The surface this binder covers is a mixed one: a patch of helix carrying both charged and greasy residues, next to the exposed edge of a strand, with loops around them. It belongs to a flavoprotein domain-containing protein from a Euryarchaeota archaeon, and the binder is a 79-residue minibinder. Everything said here about structure or binding is inferred by computation; none of it has been observed in an experiment.

Target sequence: MPEAVVAITGASGAQYGVRLVDELLGAGWQVSLIITSAGAINLDLECGITPHDIGERDGVTLEDNNNLAARSASGSARFDAYVVCPASGTTVGKIAAGISDNLATRSALGGVEGETQAHCSP

Starting binder: MFNRFRITLRPRKNDERARKALEKPIRELEEIDPDDLDEEEIVDKAAKVIREMMERAPELRGRILIFFGSDGRIVIYIN

Folding the sequences together gives this model.
Amino acid sequence: MPEAVVAITGASGAQYGVRLVDELLGAGWQVSLIITSAGAINLDLECGITPHDIGERDGVTLEDNNNLAARSASGSARFDAYVVCPASGTTVGKIAAGISDNLATRSALGGVEGETQAHCSP
Amino acid sequence: MFNRFRITLRPRKNDERARKALEKPIRELEEIDPDDLDEEEIVDKAAKVIREMMERAPELRGRILIFFGSDGRIVIYIN
């Protein structure tokens, strides 16, 4: 059963992150969902829902962005895909600089061997 | 012009199998006329294409990192 990490970060378009999660679930994927603090604010403003509303969906495991003990932070837990939707400039900048100080950036960096900062810049 | 699809693939090395596996999904995204879609339809089509990429090319599992920008840009990195 395929498994993805999805991070919803603090750019406009939180509803599109939710829709991506639903599309993956409909395709039989499991989703480890990470929502940054700024992403949760946008989710509320744009969609009127909370991270727990998404976390209740079958196949979703909601992870705390501050929990670096989560399975998605582990280099040995290989997920099939890592997705950031929407991708805020802050999150893109951290990944481009090799900063893995929260679960969203940690999981993205763990999923990509040899990543350089240049390809993560818009 | 208000919305643009921009897809960037970053294969780590010259991987002929990865290129062949992505040929059709990339062509489907490149055929999308951004003037004919609203933002919701663009996200739906992008999500469908990404799902199809994962289904058509299981050898890319664990090697894909995708960024969806709020400006409609999609960057796909293949390790």

In the starting model, the binder's second helix lies over the target's Tyr16, Arg19 and Glu23, and reaches Ala27 and Trp29. Its second strand runs beside the target strand containing Tyr82, Val83 and Val84, and the two are joined by backbone hydrogen bonds. Each mutant below is compared with the incumbent, the best design so far, which at first is this starting binder.

Would swapping phenylalanine 68 to alanine be considered an affinity-maturing change? Phe68 sits on the binder's second strand. Its side chain lies against the target's Val83 and Cys85, while its backbone hydrogen-bonds with Val84 and Ala87.

Result: Yes, it is predicted to mature affinity, and by a large margin. Ala68 keeps both backbone hydrogen bonds and its contact with Cys85, but loses Val83. The whole pose shifts, and binder Val43 and Ala46 gain contacts with Gln15 and Tyr16. A likely reason is that the smaller side chain lets the binder settle differently. Ala68 is carried forward.

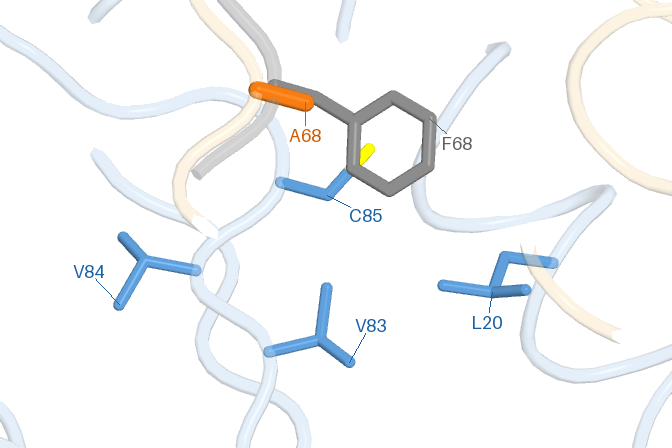
Phenylalanine 68 to alanine, with the old side chain in gray, the new one in orange and target residues Leu20, Val83, Val84 and Cys85 in blue. Only one of the repeated predictions is pictured each time, with dashes for its possible hydrogen bonds; the discussion ignores those that don't recur across predictions.

Does swapping isoleucine 42 to valine make the binder–target association less stable? Ile42 is on the second helix, where it only grazes the target's Tyr16.

Result: No, predicted stability is about the same, and the incumbent stays. Val42 grazes Tyr16 just as lightly. Both side chains are greasy and differ by a single carbon, so a small effect at a marginal contact is unsurprising.

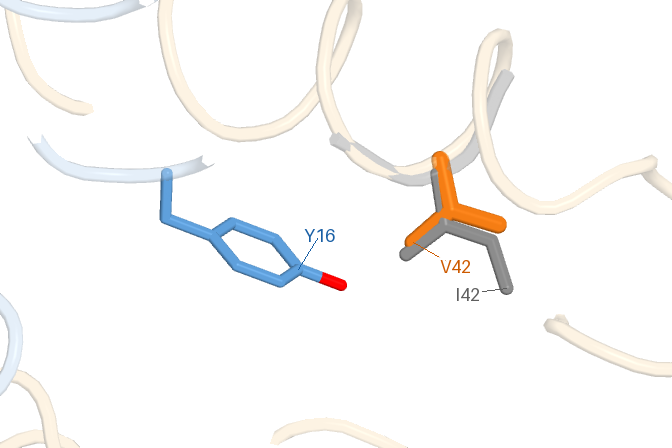
Isoleucine 42 to valine, shown with target residue Tyr16.

Characterise the binding outcome of swapping lysine 48 to aspartate. Lys48, on the second helix, forms a salt bridge with the target's Glu23, though it also sits near the like-charged Arg19.

Result: Predicted binding is severely impaired, so Lys48 stays. Asp48 places a negative charge close to Glu23, where the incumbent has a positive one. Swapping attraction for repulsion is the probable cause.

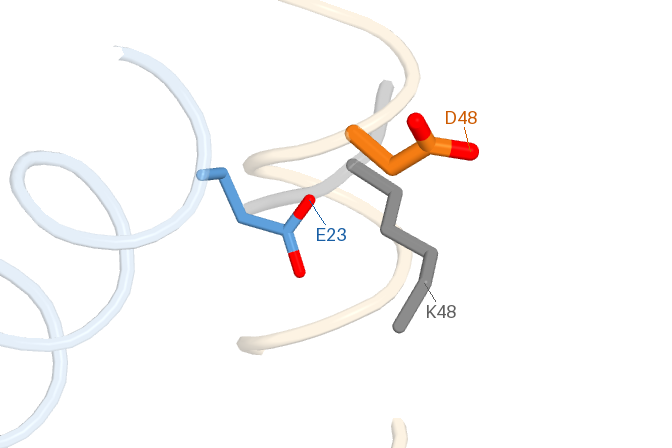
Lysine 48 to aspartate, shown with target residue Glu23.

Would swapping isoleucine 50 to valine be considered an affinity-maturing change? Ile50 is a helix residue that rests against the target's Leu20.

Result: No, it is predicted to erode affinity, and heavily; the incumbent is kept. The model no longer places the mutant reliably, so there are no new contacts to read. Valine is slightly smaller, but the loss of one carbon against Leu20 doesn't obviously explain so large a drop.

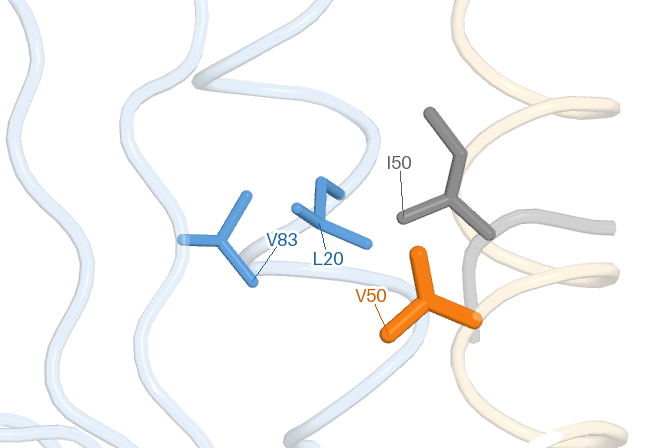
Isoleucine 50 to valine, laid onto the earlier design's pose, with target residues Leu20 and Val83.

Does swapping alanine 47 to arginine make the binder–target association less stable? Ala47 faces the target from the second helix and touches Arg19.

Result: Yes, the association is predicted to become far less stable, and Ala47 remains. Again the model gives no dependable placement. Arginine is much bulkier than alanine and brings a positive charge towards the target's own Arg19; either could be responsible.

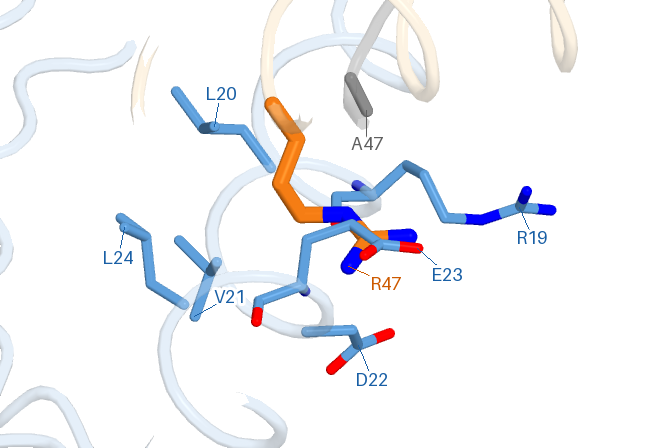
Alanine 47 to arginine, laid onto the earlier design's pose, with target residues including Arg19, Leu20, Glu23 and Leu24.

Characterise the binding outcome of swapping arginine 10 to lysine. Arg10 lies on the binder's first strand and, in the incumbent at this stage, has no lasting contact with the target.

Result: Predicted binding is essentially unchanged, so Arg10 stays. Lys10 has no lasting contact either, and the positive charge is preserved.

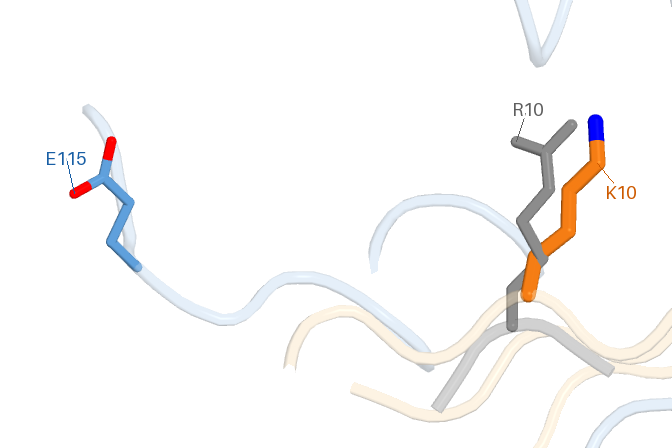
Arginine 10 to lysine, shown with target residue Glu115.

Would swapping valine 43 to isoleucine be considered an affinity-maturing change? Val43 is at the centre of the helix's contact with the target, touching Gln15, Tyr16 and Arg19.

Result: No, predicted affinity stays flat and the incumbent holds. Ile43 meets the same three residues. Nearby, binder Phe2 and Ile50 pick up Tyr16, while Met54 loses Leu20 and Ser70 loses Ser12. The slightly larger greasy side chain seems to fit without adding anything decisive.

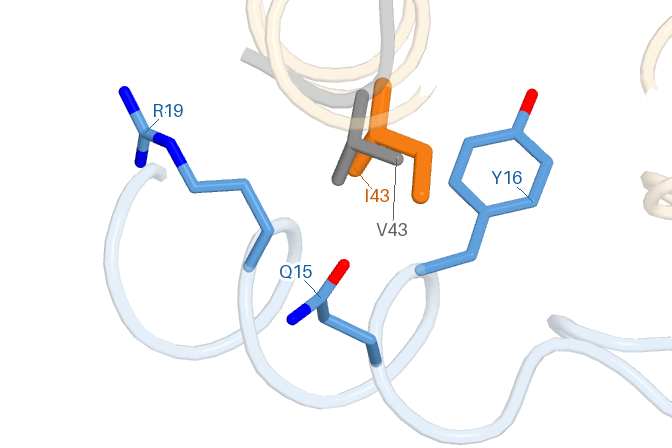
Valine 43 to isoleucine, shown with target residues Gln15, Tyr16 and Arg19.

Does swapping glutamate 39 to isoleucine make the binder–target association less stable? Glu39 is near the start of the second helix. It hydrogen-bonded to the target's Tyr16 in the starting design, but has no lasting contact in the incumbent.

Result: Yes, the association is predicted to become far less stable, and Glu39 is retained. The mutant has no trustworthy pose. With no steady contact to lose, the interface doesn't account for the damage.

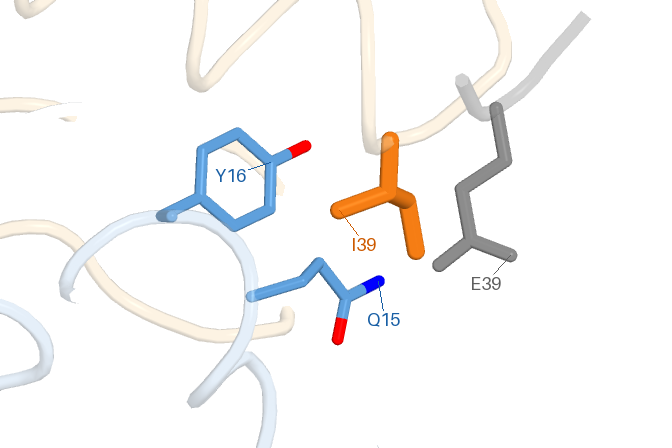
Glutamate 39 to isoleucine, laid onto the earlier design's pose, with target residues Gln15 and Tyr16.

Characterise the binding outcome of swapping methionine 54 to glycine. Met54, further along the helix, reaches a greasy cluster on the target: Leu20, Leu24, Trp29, Ala81 and Val83.

Result: Predicted binding is badly impaired, and Met54 stays. The model can't settle on a pose for the mutant. Glycine has no side chain with which to fill that cluster, which probably explains much of the loss.

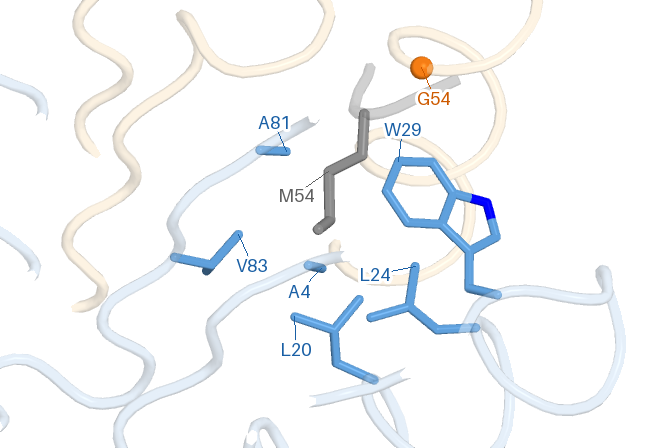
Methionine 54 to glycine, laid onto the earlier design's pose, with target residues including Leu20, Leu24, Trp29 and Val83.

Would swapping isoleucine 66 to leucine be considered an affinity-maturing change? Ile66 is in the second strand. Its backbone hydrogen-bonds with the target's Tyr82 and Val84, and its side chain presses against Val83.

Result: No, it is predicted to erode affinity drastically, so the incumbent survives. No reliable pose emerges. Leucine and isoleucine have the same size and greasiness but branch differently, so side-chain shape may matter here, though the contacts can't confirm it.

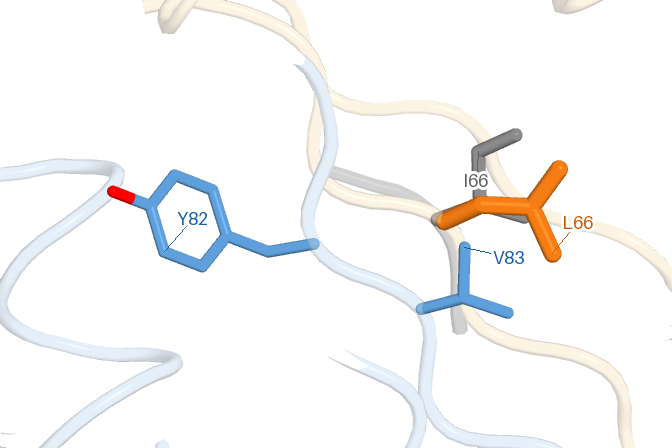
Isoleucine 66 to leucine, shown with target residues Tyr82 and Val83.

Does swapping proline 58 to arginine make the binder–target association less stable? Pro58 is at the far end of the second helix and makes no lasting contact with the target.

Result: No, the association is predicted to become more stable, by a clear margin. Arg58 lies against the target's Pro2, Trp29 and Asp80, and forms a salt bridge with Asp80. A longer side chain reaching a surface that proline left untouched is the likely benefit. Arg58 joins Ala68 in the new incumbent.

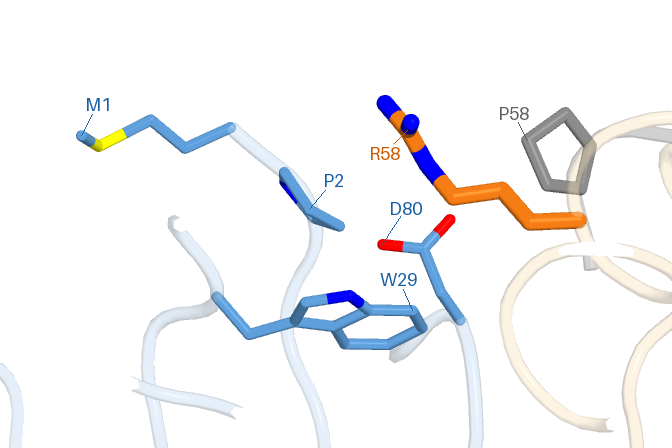
Proline 58 to arginine, shown with target residues Met1, Pro2, Trp29 and Asp80.

Characterise the binding outcome of swapping lysine 48 to arginine. In the current incumbent, Lys48 still pairs with the target's Glu23 and still sits near Arg19.

Result: Predicted binding is unchanged, and Lys48 stays. Arg48 continues to lie against Glu23, although the salt bridge is no longer clearly seen. Since both side chains are positive, charge is a plausible reason this swap is tolerated.

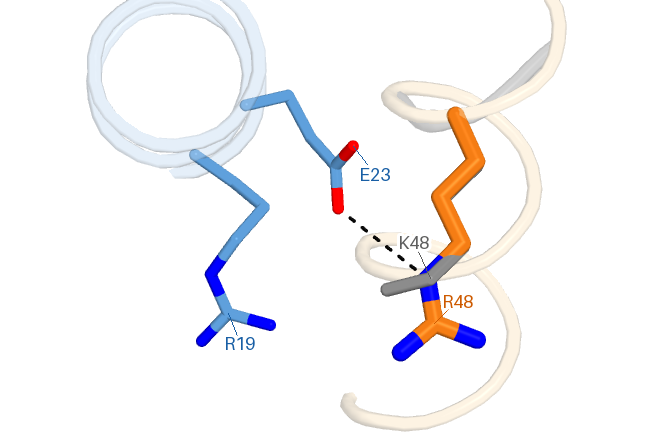
Lysine 48 to arginine, shown with target residues Arg19 and Glu23.

Would swapping valine 43 to methionine be considered an affinity-maturing change? Val43 still touches Gln15, Tyr16 and Arg19 on the target.

Result: No, predicted affinity stays flat, so valine remains. Met43 keeps Gln15 and Tyr16 but gives up Arg19, and binder Glu39 loses its hydrogen bond to Gln15. Another greasy side chain appears acceptable here, but no better.

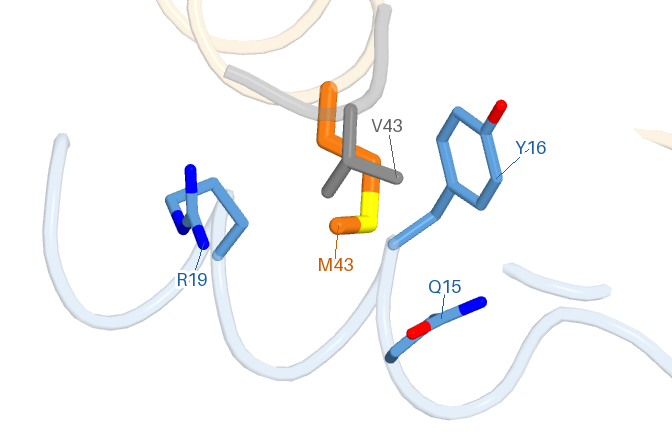
Valine 43 to methionine, shown with target residues Gln15, Tyr16 and Arg19.

Does swapping arginine 10 to leucine make the binder–target association less stable? In this incumbent, Arg10 does have a partner: its side chain hydrogen-bonds to the backbone of the target's Pro122.

Result: Yes, the association is predicted to become less stable, and Arg10 is kept. Leu10 makes only slight contact with Ser121. Its side chain can't form hydrogen bonds, which probably contributes to the loss.

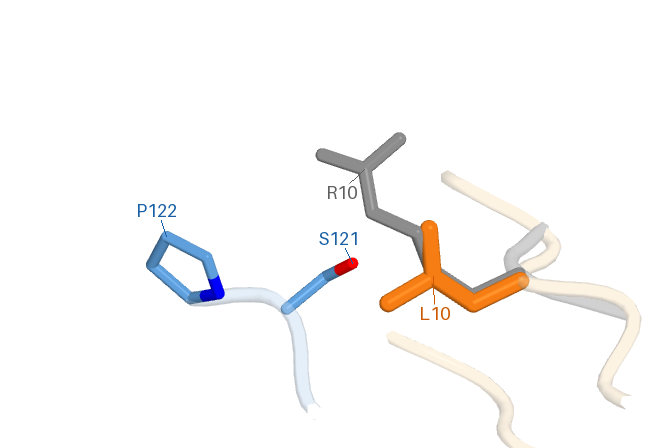
Arginine 10 to leucine, shown with target residues Ser121 and Pro122.

Characterise the binding outcome of swapping tyrosine 77 to asparagine. Tyr77, on the third strand, rests against the target's Cys120.

Result: Predicted binding is unchanged, and the incumbent stands. Asn77 has no steady contact with the target. The tyrosine's contact therefore seems to contribute little.

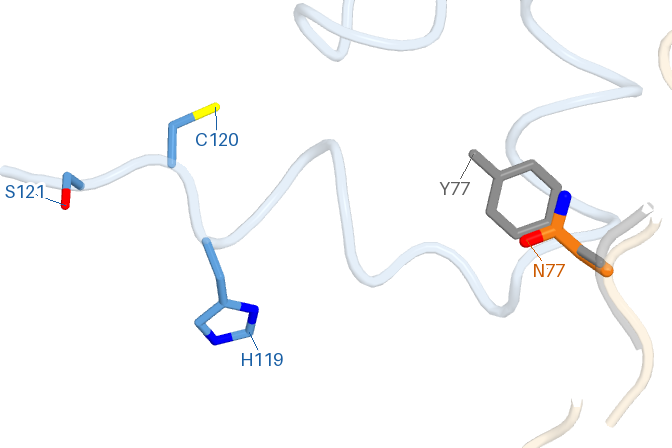
Tyrosine 77 to asparagine, shown with target residues His119, Cys120 and Ser121.

Would swapping valine 43 to isoleucine be considered an affinity-maturing change now that Arg58 is in place? Val43 has the same three target neighbours as before: Gln15, Tyr16 and Arg19.

Result: No, predicted affinity stays flat once more, and Val43 stays. Ile43 keeps all three neighbours. Binder Arg63 gains a hydrogen bond to the backbone of Gly114, while Glu39 loses the one to Gln15. Adding Arg58 hasn't made the larger side chain useful.

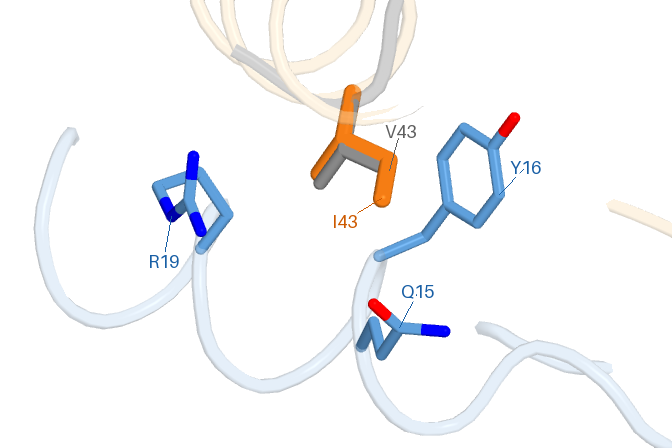
Valine 43 to isoleucine in the newer incumbent, shown with target residues Gln15, Tyr16 and Arg19.

Does swapping arginine 58 to methionine make the binder–target association less stable? Arg58 touches the target's Pro2, Trp29 and Asp80, and has its salt bridge with Asp80.

Result: No, predicted stability is about the same, and Arg58 is retained. Met58 touches the same three residues without the salt bridge, and binder Glu55 gains a hydrogen bond to Trp29. This suggests that contact with the surface matters more here than charge.

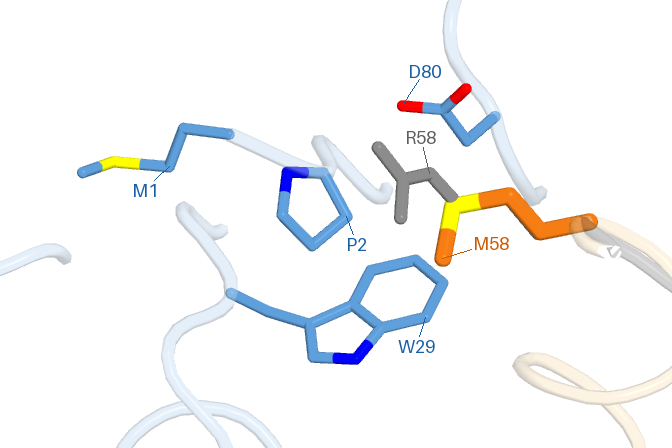
Arginine 58 to methionine, shown with target residues Met1, Pro2, Trp29 and Asp80.

Characterise the binding outcome of swapping alanine 47 to glycine. Ala47 still touches the target's Arg19.

Result: Predicted binding is unchanged, so alanine stays. Gly47 has only faint contact with Leu20 and Glu23. Removing one small methyl group appears to cost little.

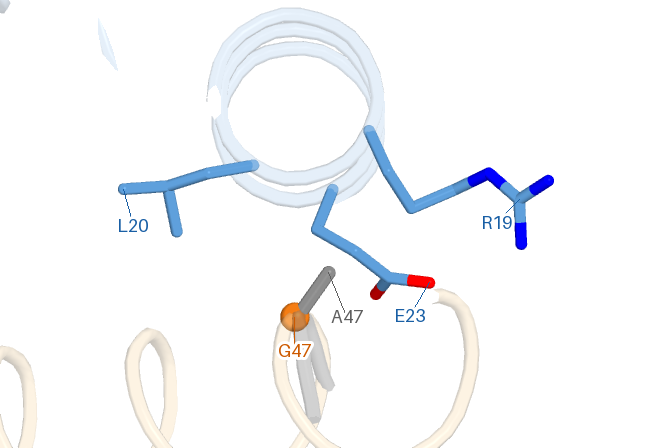
Alanine 47 to glycine, shown with target residues Arg19, Leu20 and Glu23.

The best design overall is thus the starting binder with two swaps, phenylalanine 68 to alanine and proline 58 to arginine. It is predicted to bind far better than the start.

Final binder: MFNRFRITLRPRKNDERARKALEKPIRELEEIDPDDLDEEEIVDKAAKVIREMMERARELRGRILIFAGSDGRIVIYIN

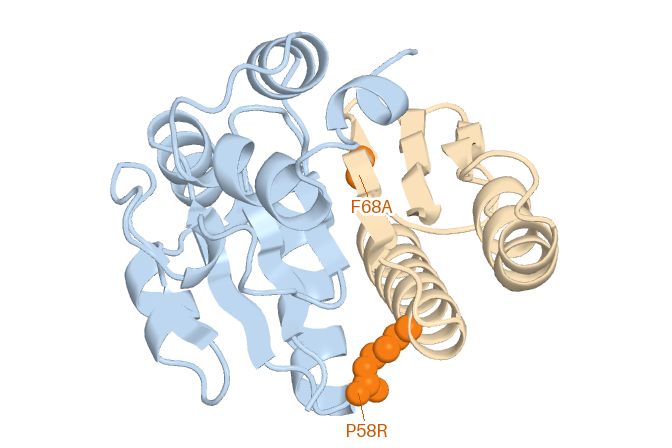
The whole final complex, with the target in pale blue, the binder in pale orange and the side chains that differ from the start as orange spheres.

What does this target want from a binder? The predictions favor a helix laid over Gln15 to Trp29 and a strand paired with Tyr82 to Val84. On the helix, position 43 accepts valine, isoleucine or methionine; position 47 should stay small, as alanine or glycine; and position 48 should be positive, to suit the target's Glu23. Position 54 needs a real side chain for the greasy cluster, with methionine the one that works here. Position 58 does well with a long side chain that reaches Trp29 and Asp80, charged or not.

On the strand, alanine is strongly preferred to phenylalanine at position 68, and isoleucine to leucine at 66. Arginine 10 is better than leucine; lysine matched it, though only before Arg58 was present. Keep isoleucine 50 and glutamate 39 too, even though the contacts don't fully explain why their replacements fared so badly. Positions 42 and 77 look forgiving of the single swap tried at each. Above all, avoid a negative charge beside Glu23, bulk at position 47 and an empty space where Met54 sits.